# Designing a minibinder against a Streptomyces YbjN domain-containing protein

The site on this Streptomyces YbjN domain-containing protein poses a problem of mixed chemistry. Its strands and an adjoining loop present hydrophobic side chains among polar ones, while a neighbouring helix is rich in charge. A binder has to cover the greasy parts without stranding polar groups that would otherwise be satisfied by water.

Target sequence: MRRIMEKNATVPDVDAVKRLLDENGITYVVDEEGDLCAPWRHFRMYFVFSDVGGQQVFSVRAFYDRPHGVEDHAQLLRTVDEWNRDALWPKVFTYTKDDGSSQLVGEVHMLIGPGCDETQFAVSTGSWIGACIEFDEWLGGKLGLAQDEDPDENPDENPGEDLDEDLDEGDSPELGAAVR

Starting design, a 94-residue minibinder: NEIKPVQLSPNITVYLTVLAVEPDRAFVVVTVEHGDGEQTFASWVYKDNLEHFLAHVAKEARKRFPDVDPEALVREALKALRELVREAEEEAAQ

Structure prediction before any mutation:
Amino acid sequence: MRRIMEKNATVPDVDAVKRLLDENGITYVVDEEGDLCAPWRHFRMYFVFSDVGGQQVFSVRAFYDRPHGVEDHAQLLRTVDEWNRDALWPKVFTYTKDDGSSQLVGEVHMLIGPGCDETQFAVSTGSWIGACIEFDEWLGGKLGLAQDEDPDENPDENPGEDLDEDLDEGDSPELGAAVR
Amino acid sequence: NEIKPVQLSPNITVYLTVLAVEPDRAFVVVTVEHGDGEQTFASWVYKDNLEHFLAHVAKEARKRFPDVDPEALVREALKALRELVREAEEEAAQ
Repeated sequence: MRRIMEKNATVPDVDAVKRLLDENGITYVVDEEGDLCAPWRHFRMYFVFSDVGGQQVFSVRAFYDRPHGVEDHAQLLRTVDEWNRDALWPKVFTYTKDDGSSQLVGEVHMLIGPGCDETQFAVSTGSWIGACIEFDEWLGGKLGLAQDEDPDENPDENPGEDLDEDLDEGDSPELGAAVR
Repeated sequence: NEIKPVQLSPNITVYLTVLAVEPDRAFVVVTVEHGDGEQTFASWVYKDNLEHFLAHVAKEARKRFPDVDPEALVREALKALRELVREAEEEAAQ
């Protein structure tokens, strides 16, 4: 039987996520559809509250924006399978865009309906943000993509379009986000 | 949604639920109950990765409940989980 944590529990909401992001210096926006989004150099992370099978679910969802052509699909499937077999978080899925190209999406979920301790929510969510960042770094290594995580090393590959060259660990300064 | 218990030992029970299915993945909930404690895992999982997901759940649960046997958890829970996914697929097809 659980004794204490559930009695202090509240159902987390978007303001709990905003506090977490603010406390960690992560800049975010609300997009055109009303969703809370924090960008990084190679991916965008959404914080989503939804219902699955009648249960209240909180999710961290990362859309990985590295370019992948149609010819890369089989390699991407094998790469995603390798990650999903070896790692608990995030679970990574492929989606086909309208133009036929592939989008990789990492997801982590939590049931929140009965509520949870706010500190545990923040720690779990912070760990999940870190895991989604780790997937991008791992993916880049697997596919031989650029790995410049140091903001002082090579910022000029995206000189005018991407102010997220503040590379404390893959930050995206387009929205000013930083994740340690 | 059906909650299916799987008894691993006198003081360890695993509860399995499938909340939703899509063509290639299912939303799986696994609760490891140990004496007075419990730990819940919830995720979308590709249907061909259910075994590996259970192995991850077992390894994570072992961090909190050291007497969890990961091989036993996977062996005993996998059959039940596959059955729940199939049942959810049949219900969604109605």

The structures and all effects on binding come from computation, so read them as plausible estimates and not as measurements.

The starting design lays its strands against the target's strands and its first helix against target residues Arg85 to Leu88. It is our running best until something surpasses it.

## Step 1: Arg25→Phe

Arg25→Phe is predicted to weaken affinity greatly. Binder Arg25, on the third strand, rests against target Phe93, hydrogen-bonds to Tyr95 and forms a salt bridge with Glu107. With phenylalanine, no reliable binding pose emerges. A ring could still offer nonpolar surface, so the likely problem is the loss of charge and hydrogen-bond donors.

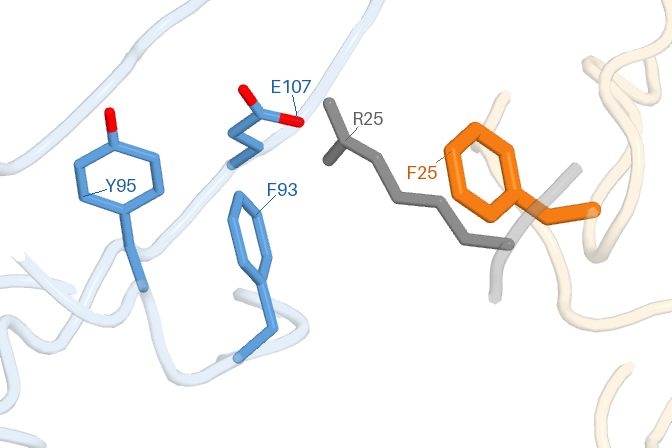
Binder Arg25→Phe beside target Phe93, Tyr95 and Glu107, with the old side chain gray, the new one orange and target residues blue. Each close-up shows one of several predicted models, with close polar atoms joined by dashes; only those that persist from model to model count as bonds in the text.

## Step 2: Phe27→Leu

Given Phe27→Leu, predicted binding drops sharply. On the same strand, binder Phe27 lies against target Val52, Val57 and His109. The leucine variant cannot be placed with confidence. Leucine is hydrophobic too, which suggests that this patch needs the reach and flat face of a ring.

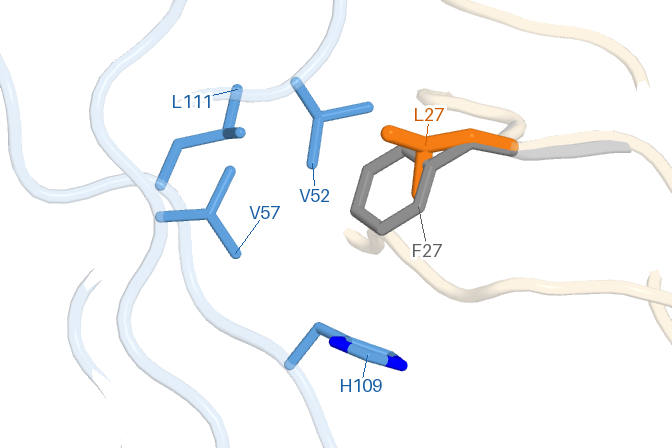
Binder Phe27→Leu, overlaid on the earlier pose, with target Val52, Val57, His109 and Leu111.

## Step 3: His56→Tyr

My read on His56→Tyr is a large loss in predicted affinity. From the first helix, binder His56 nestles along target residues Arg85 to Leu88, hydrogen-bonding to Lys91 and to the backbone of Arg85 and Ala87. Tyrosine leaves the binding mode uncertain. It may be too bulky here, with its hydroxyl too far out to serve the same partners.

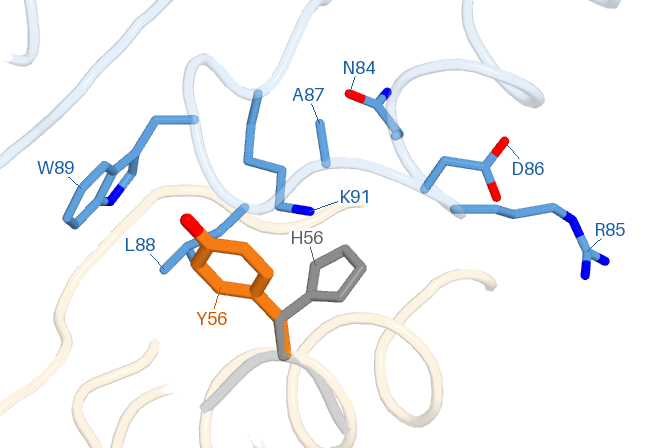
Binder His56→Tyr, overlaid on the earlier pose, with target Asn84 through Trp89 and Lys91.

## Step 4: Glu38→Leu and His56→Tyr

With Glu38→Leu and His56→Tyr, the modelled complex seems far more loosely bound, and its arrangement is doubtful. Binder Glu38, on the fourth strand, has no persistent target contact to lose. Because Tyr56 alone already fares so poorly, we learn only that Leu38 does not rescue it.

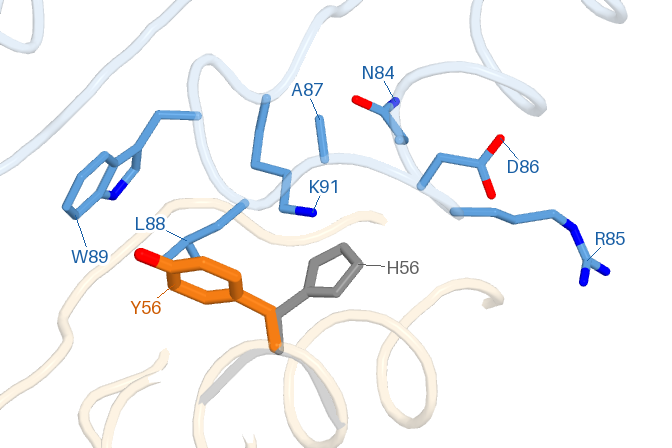
Binder His56→Tyr in the double variant, overlaid on the earlier pose near target Arg85, Leu88 and Lys91.

## Step 5: Glu38→Asn

Glu38→Asn greatly weakens predicted affinity, and no dependable pose remains. The contacts do not explain this, since binder Glu38 has no steady partner on the target. Removing its charge could alter longer-range electrostatics or the binder's own strand, but that is conjecture.

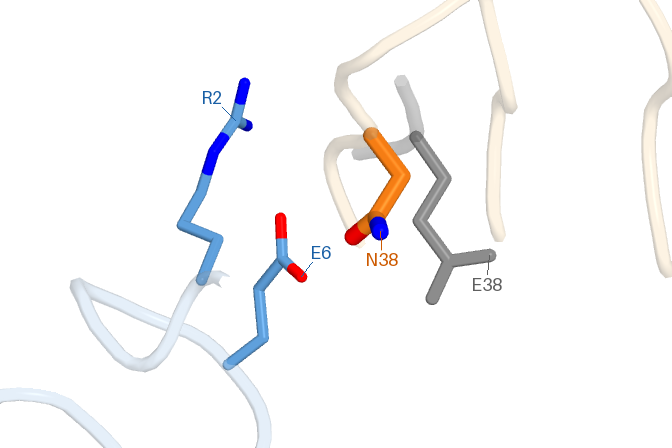
Binder Glu38→Asn with target Arg2 and Glu6.

## Step 6: Arg25→Val and Phe27→Leu

Given Arg25→Val and Phe27→Leu, computed binding falls steeply. The variant gives up the arginine that pairs with target Glu107 and the ring that covers target Val52, Val57 and His109, and it finds no convincing pose. Leu27 does this much damage alone, so valine's own effect is unknown.

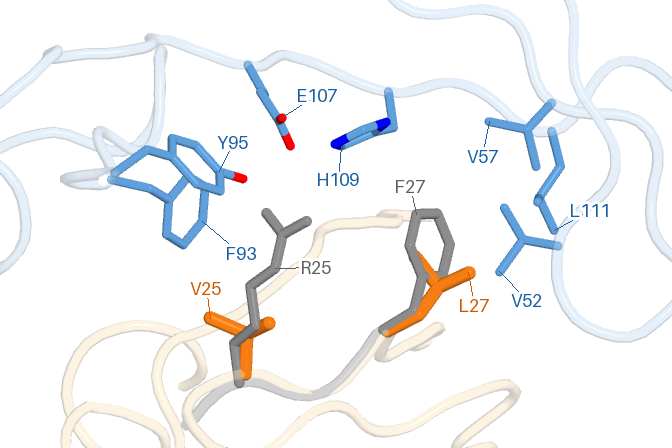
Binder Arg25→Val and Phe27→Leu, overlaid on the earlier pose, with target Val52, Val57, Phe93, Tyr95, Glu107 and His109.

## Step 7: His52→Asp

I read His52→Asp as a large predicted loss in affinity. Binder His52, in the first helix, leans against target Arg85, whereas Asp52 keeps no lasting contact with the target. An acid near an arginine looks attractive on paper, but no salt bridge appears. Aspartate may lack the reach and surface that the imidazole ring provides.

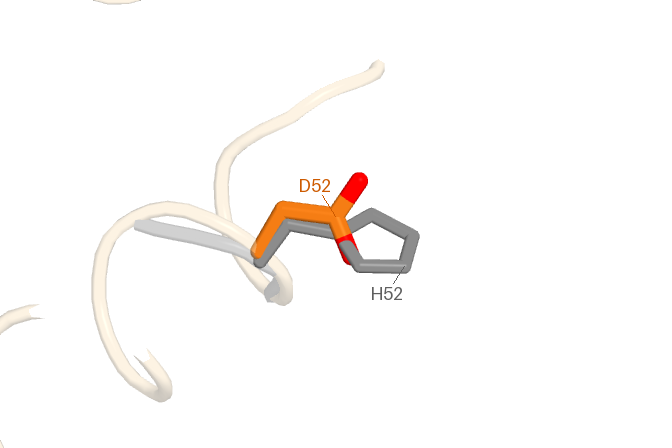
Binder His52→Asp, with the old binder overlaid on the new pose and no target residue near enough to draw.

## Step 8: Gly37→Tyr

With Gly37→Tyr, the complex is predicted to be much more loosely bound. Binder Gly37, on the fourth strand, makes no regular target contact, so the contacts cannot say why the pose becomes unreliable. Glycine allows backbone angles that other residues resist, and the binder's fold may depend on that freedom.

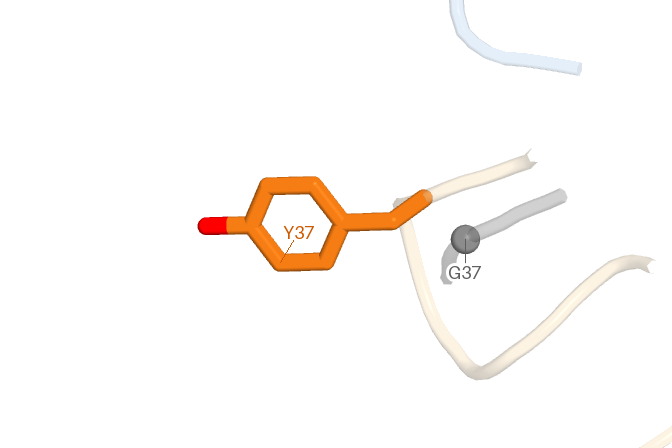
Binder Gly37→Tyr, with no target residue near enough to draw.

## Step 9: Val29→Asn

Val29→Asn is expected to weaken affinity severely. Binder Val29, on the third strand, meets target Leu111, and the asparagine variant has no well-defined pose. Plausibly, an amide pays to shed water beside a leucine and gets no hydrogen bond in return. Asparagine is also a poorer strand former than valine.

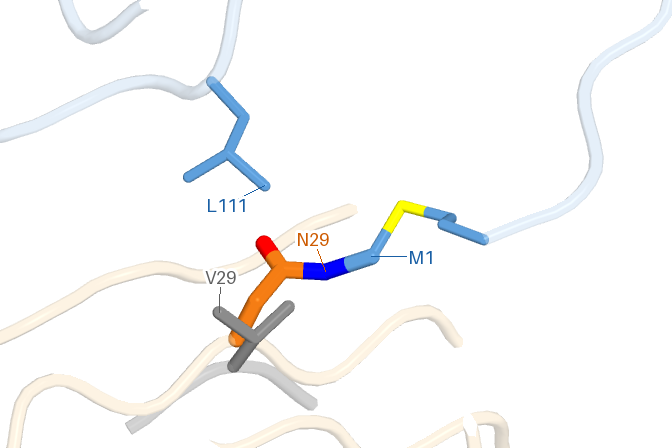
Binder Val29→Asn with target Met1 and Leu111.

## Step 10: Asp48→Ser and Asn49→Gln

Given Asp48→Ser and Asn49→Gln, predicted binding rises. Both lie in the binder loop before the first helix, and position 48 has no steady target contact before or after. Binder Asn49 hydrogen-bonds to target Asp81. Gln49 keeps that bond and also lies against target Asn84 and hydrogen-bonds to it. Elsewhere, binder Glu60 gains contact with target Trp89.

Glutamine's extra methylene plausibly carries the amide farther along the target's polar helix, although removing the charge at binder position 48 could also matter. The credit belongs to the pair, and both replacements carry forward into the new running best.

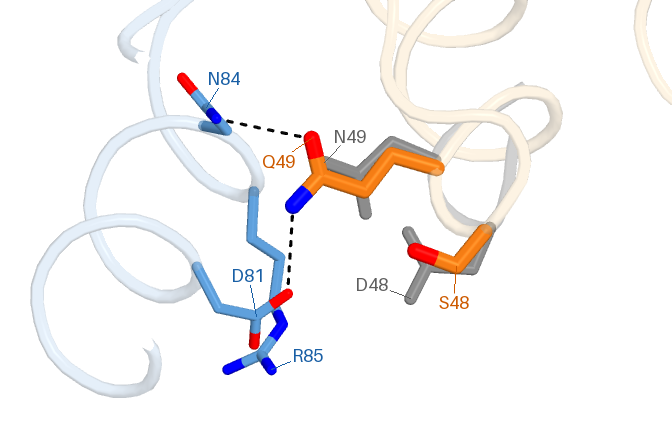
Binder Asp48→Ser and Asn49→Gln with target Asp81, Asn84 and Arg85.

## Step 11: Gln49→Tyr and Glu60→Tyr

My read on Gln49→Tyr with Glu60→Tyr is a large predicted loss against the new running best. The variant removes the amide bonded to target Asp81 and Asn84, along with the helix glutamate that rests on target Leu88 and Trp89. No trustworthy pose results. Either ring might crowd the interface, and their effects cannot be separated.

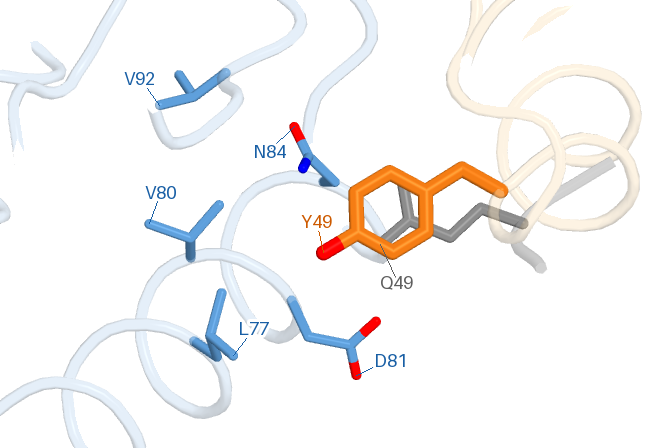
Binder Gln49→Tyr with target Leu77, Val80, Asp81, Asn84 and Val92.

## Step 12: Arg25→Tyr

With Arg25→Tyr, the modelled complex seems much less tightly bound, and its pose is unresolved. Unlike phenylalanine, tyrosine can hydrogen-bond, yet it cannot replace binder Arg25's salt bridge to target Glu107. Together, the two aromatic variants suggest that positive charge on a long, flexible side chain is what suits this spot.

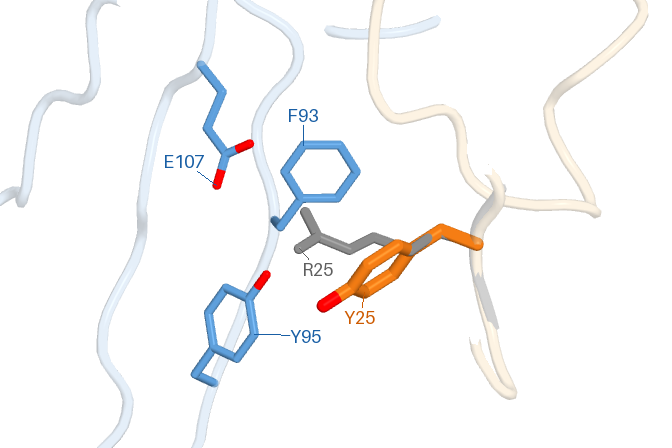
Binder Arg25→Tyr, overlaid on the earlier pose, with target Phe93, Tyr95 and Glu107.

## Step 13: Asp36→Glu and Val45→Arg

Asp36→Glu with Val45→Arg greatly weakens predicted affinity. Binder loop position 36 has no steady target contact in either form. On the fourth strand, binder Val45 only grazes target Phe93, while Arg45 hydrogen-bonds to the backbone of target Leu88 and presses against Lys91, bringing positive charges together.

Binder Gln49 now bonds to target Lys91 but lets go of Asn84, and binder Glu60 loses target Trp89. Repulsion and this rearrangement probably outweigh the new hydrogen bonds, though Glu36 may contribute.

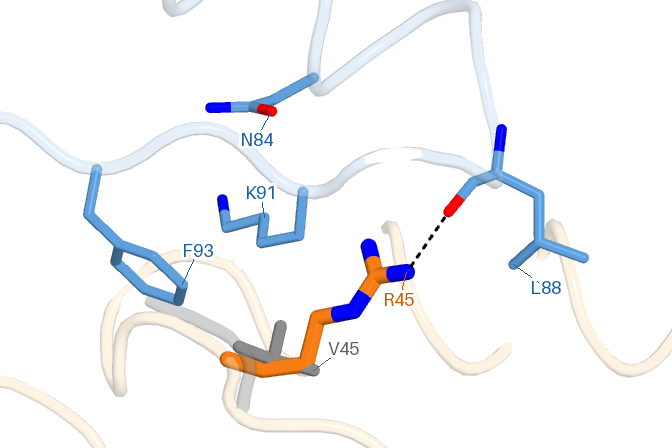
Binder Val45→Arg with target Asn84, Leu88, Lys91 and Phe93.

## Step 14: Val45→Met and Glu60→Ile

Given Val45→Met and Glu60→Ile, computed binding stays about level. Binder Met45, like valine, merely brushes target Phe93. Binder Ile60 only skims target Leu88, where glutamate reached both Leu88 and Trp89, and binder His56 stops resting against target Arg85. These contacts may be dispensable, or the replacements may offset each other. Neither is carried forward.

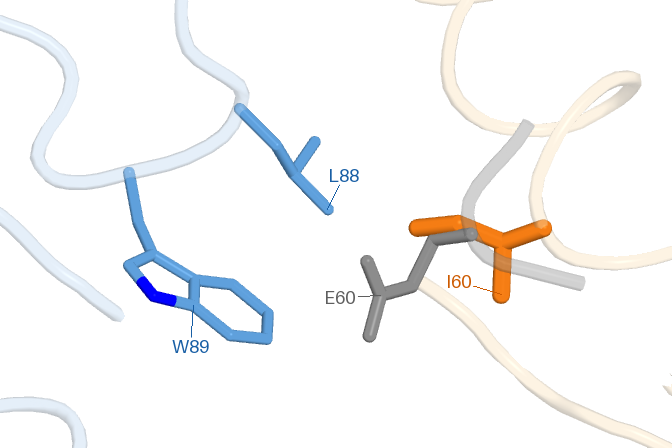
Binder Glu60→Ile with target Leu88 and Trp89.

## Step 15: His56→Asn

I read His56→Asn as a gain in predicted affinity. In the running best, binder His56 spreads along target Arg85 to Leu88 and hydrogen-bonds to the Arg85 backbone. Asn56 retains that bond and the Leu88 contact, gives up the other packing, and hydrogen-bonds to target Lys91, as histidine did in the starting design.

A compact amide can donate and accept at once, and may do so here with less crowding. That reading also fits the poor result with bulky tyrosine. Asn56 joins Ser48 and Gln49 in the running best.

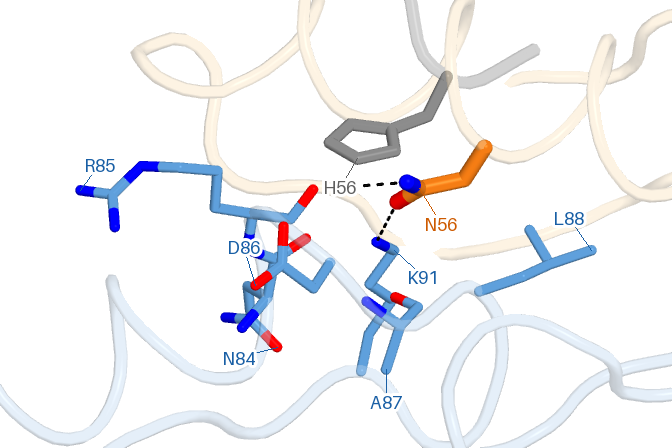
Binder His56→Asn with target Asn84 through Leu88 and Lys91.

## Step 16: Leu19→Tyr and Glu60→His

With Leu19→Tyr and Glu60→His, the complex is predicted to be far more loosely bound, with no credible pose. Binder Leu19, on the second strand, fits against target Val52 and Gln55, and binder Glu60 against target Leu88 and Trp89. Either new ring could disturb its neighbours, but neither is tested alone.

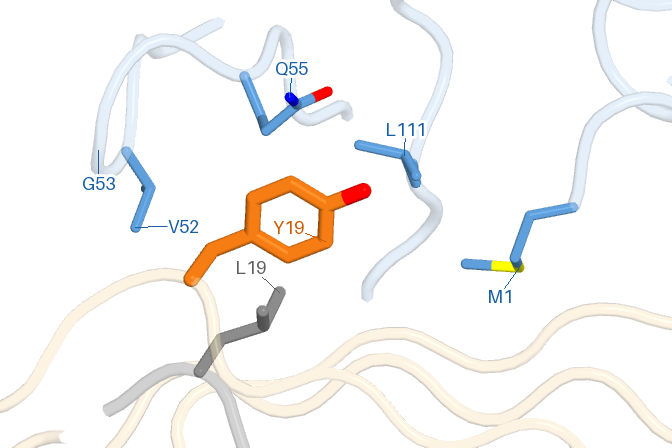
Binder Leu19→Tyr with target Met1, Val52, Gly53, Gln55 and Leu111.

## The resulting design

The best design overall carries Asp48→Ser, Asn49→Gln and His56→Asn. It is predicted to bind far better than the start, with a confidently modelled interface.

Final sequence: NEIKPVQLSPNITVYLTVLAVEPDRAFVVVTVEHGDGEQTFASWVYKSQLEHFLANVAKEARKRFPDVDPEALVREALKALRELVREAEEEAAQ

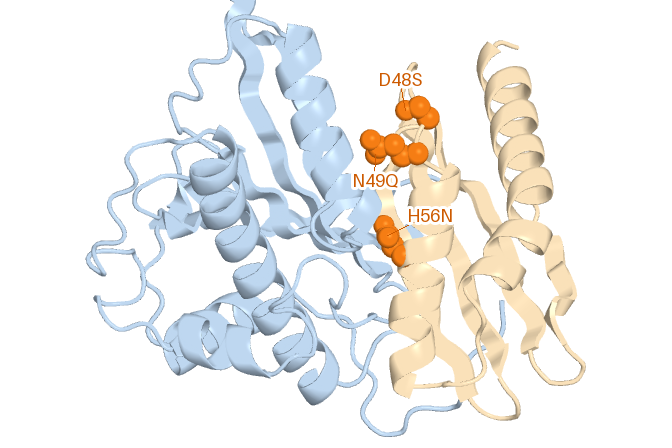
The whole final complex, with the target pale blue, the binder pale orange and side chains that differ from the start as orange spheres.

## What this target wants from a binder

Against the target's strands, the predictions favor binder Arg25 to pair with target Glu107, aromatic Phe27 over target Val52, Val57 and His109, and nonpolar Val29 against target Leu111. Binder Leu19, Ala42, Trp44 and Tyr46 complete this face, and binder Phe41, Phe53 and Glu60 cover target Leu88, though none of these is tested individually.

Near the target's helix, the predictions favor well-placed amides: binder Gln49, alongside Ser48, reaching target Asp81 and Asn84, and binder Asn56 linking the target's Arg85 backbone and Lys91. They also favor keeping binder His52 against target Arg85.

They argue against neutral rings at binder position 25, leucine at 27, a polar amide at 29, aspartate at 52, a bulky ring at 56 and, less certainly, positive charge at 45 beside target Lys91. They also favor leaving binder Gly37 and Glu38 alone, although neither holds a steady contact with the target.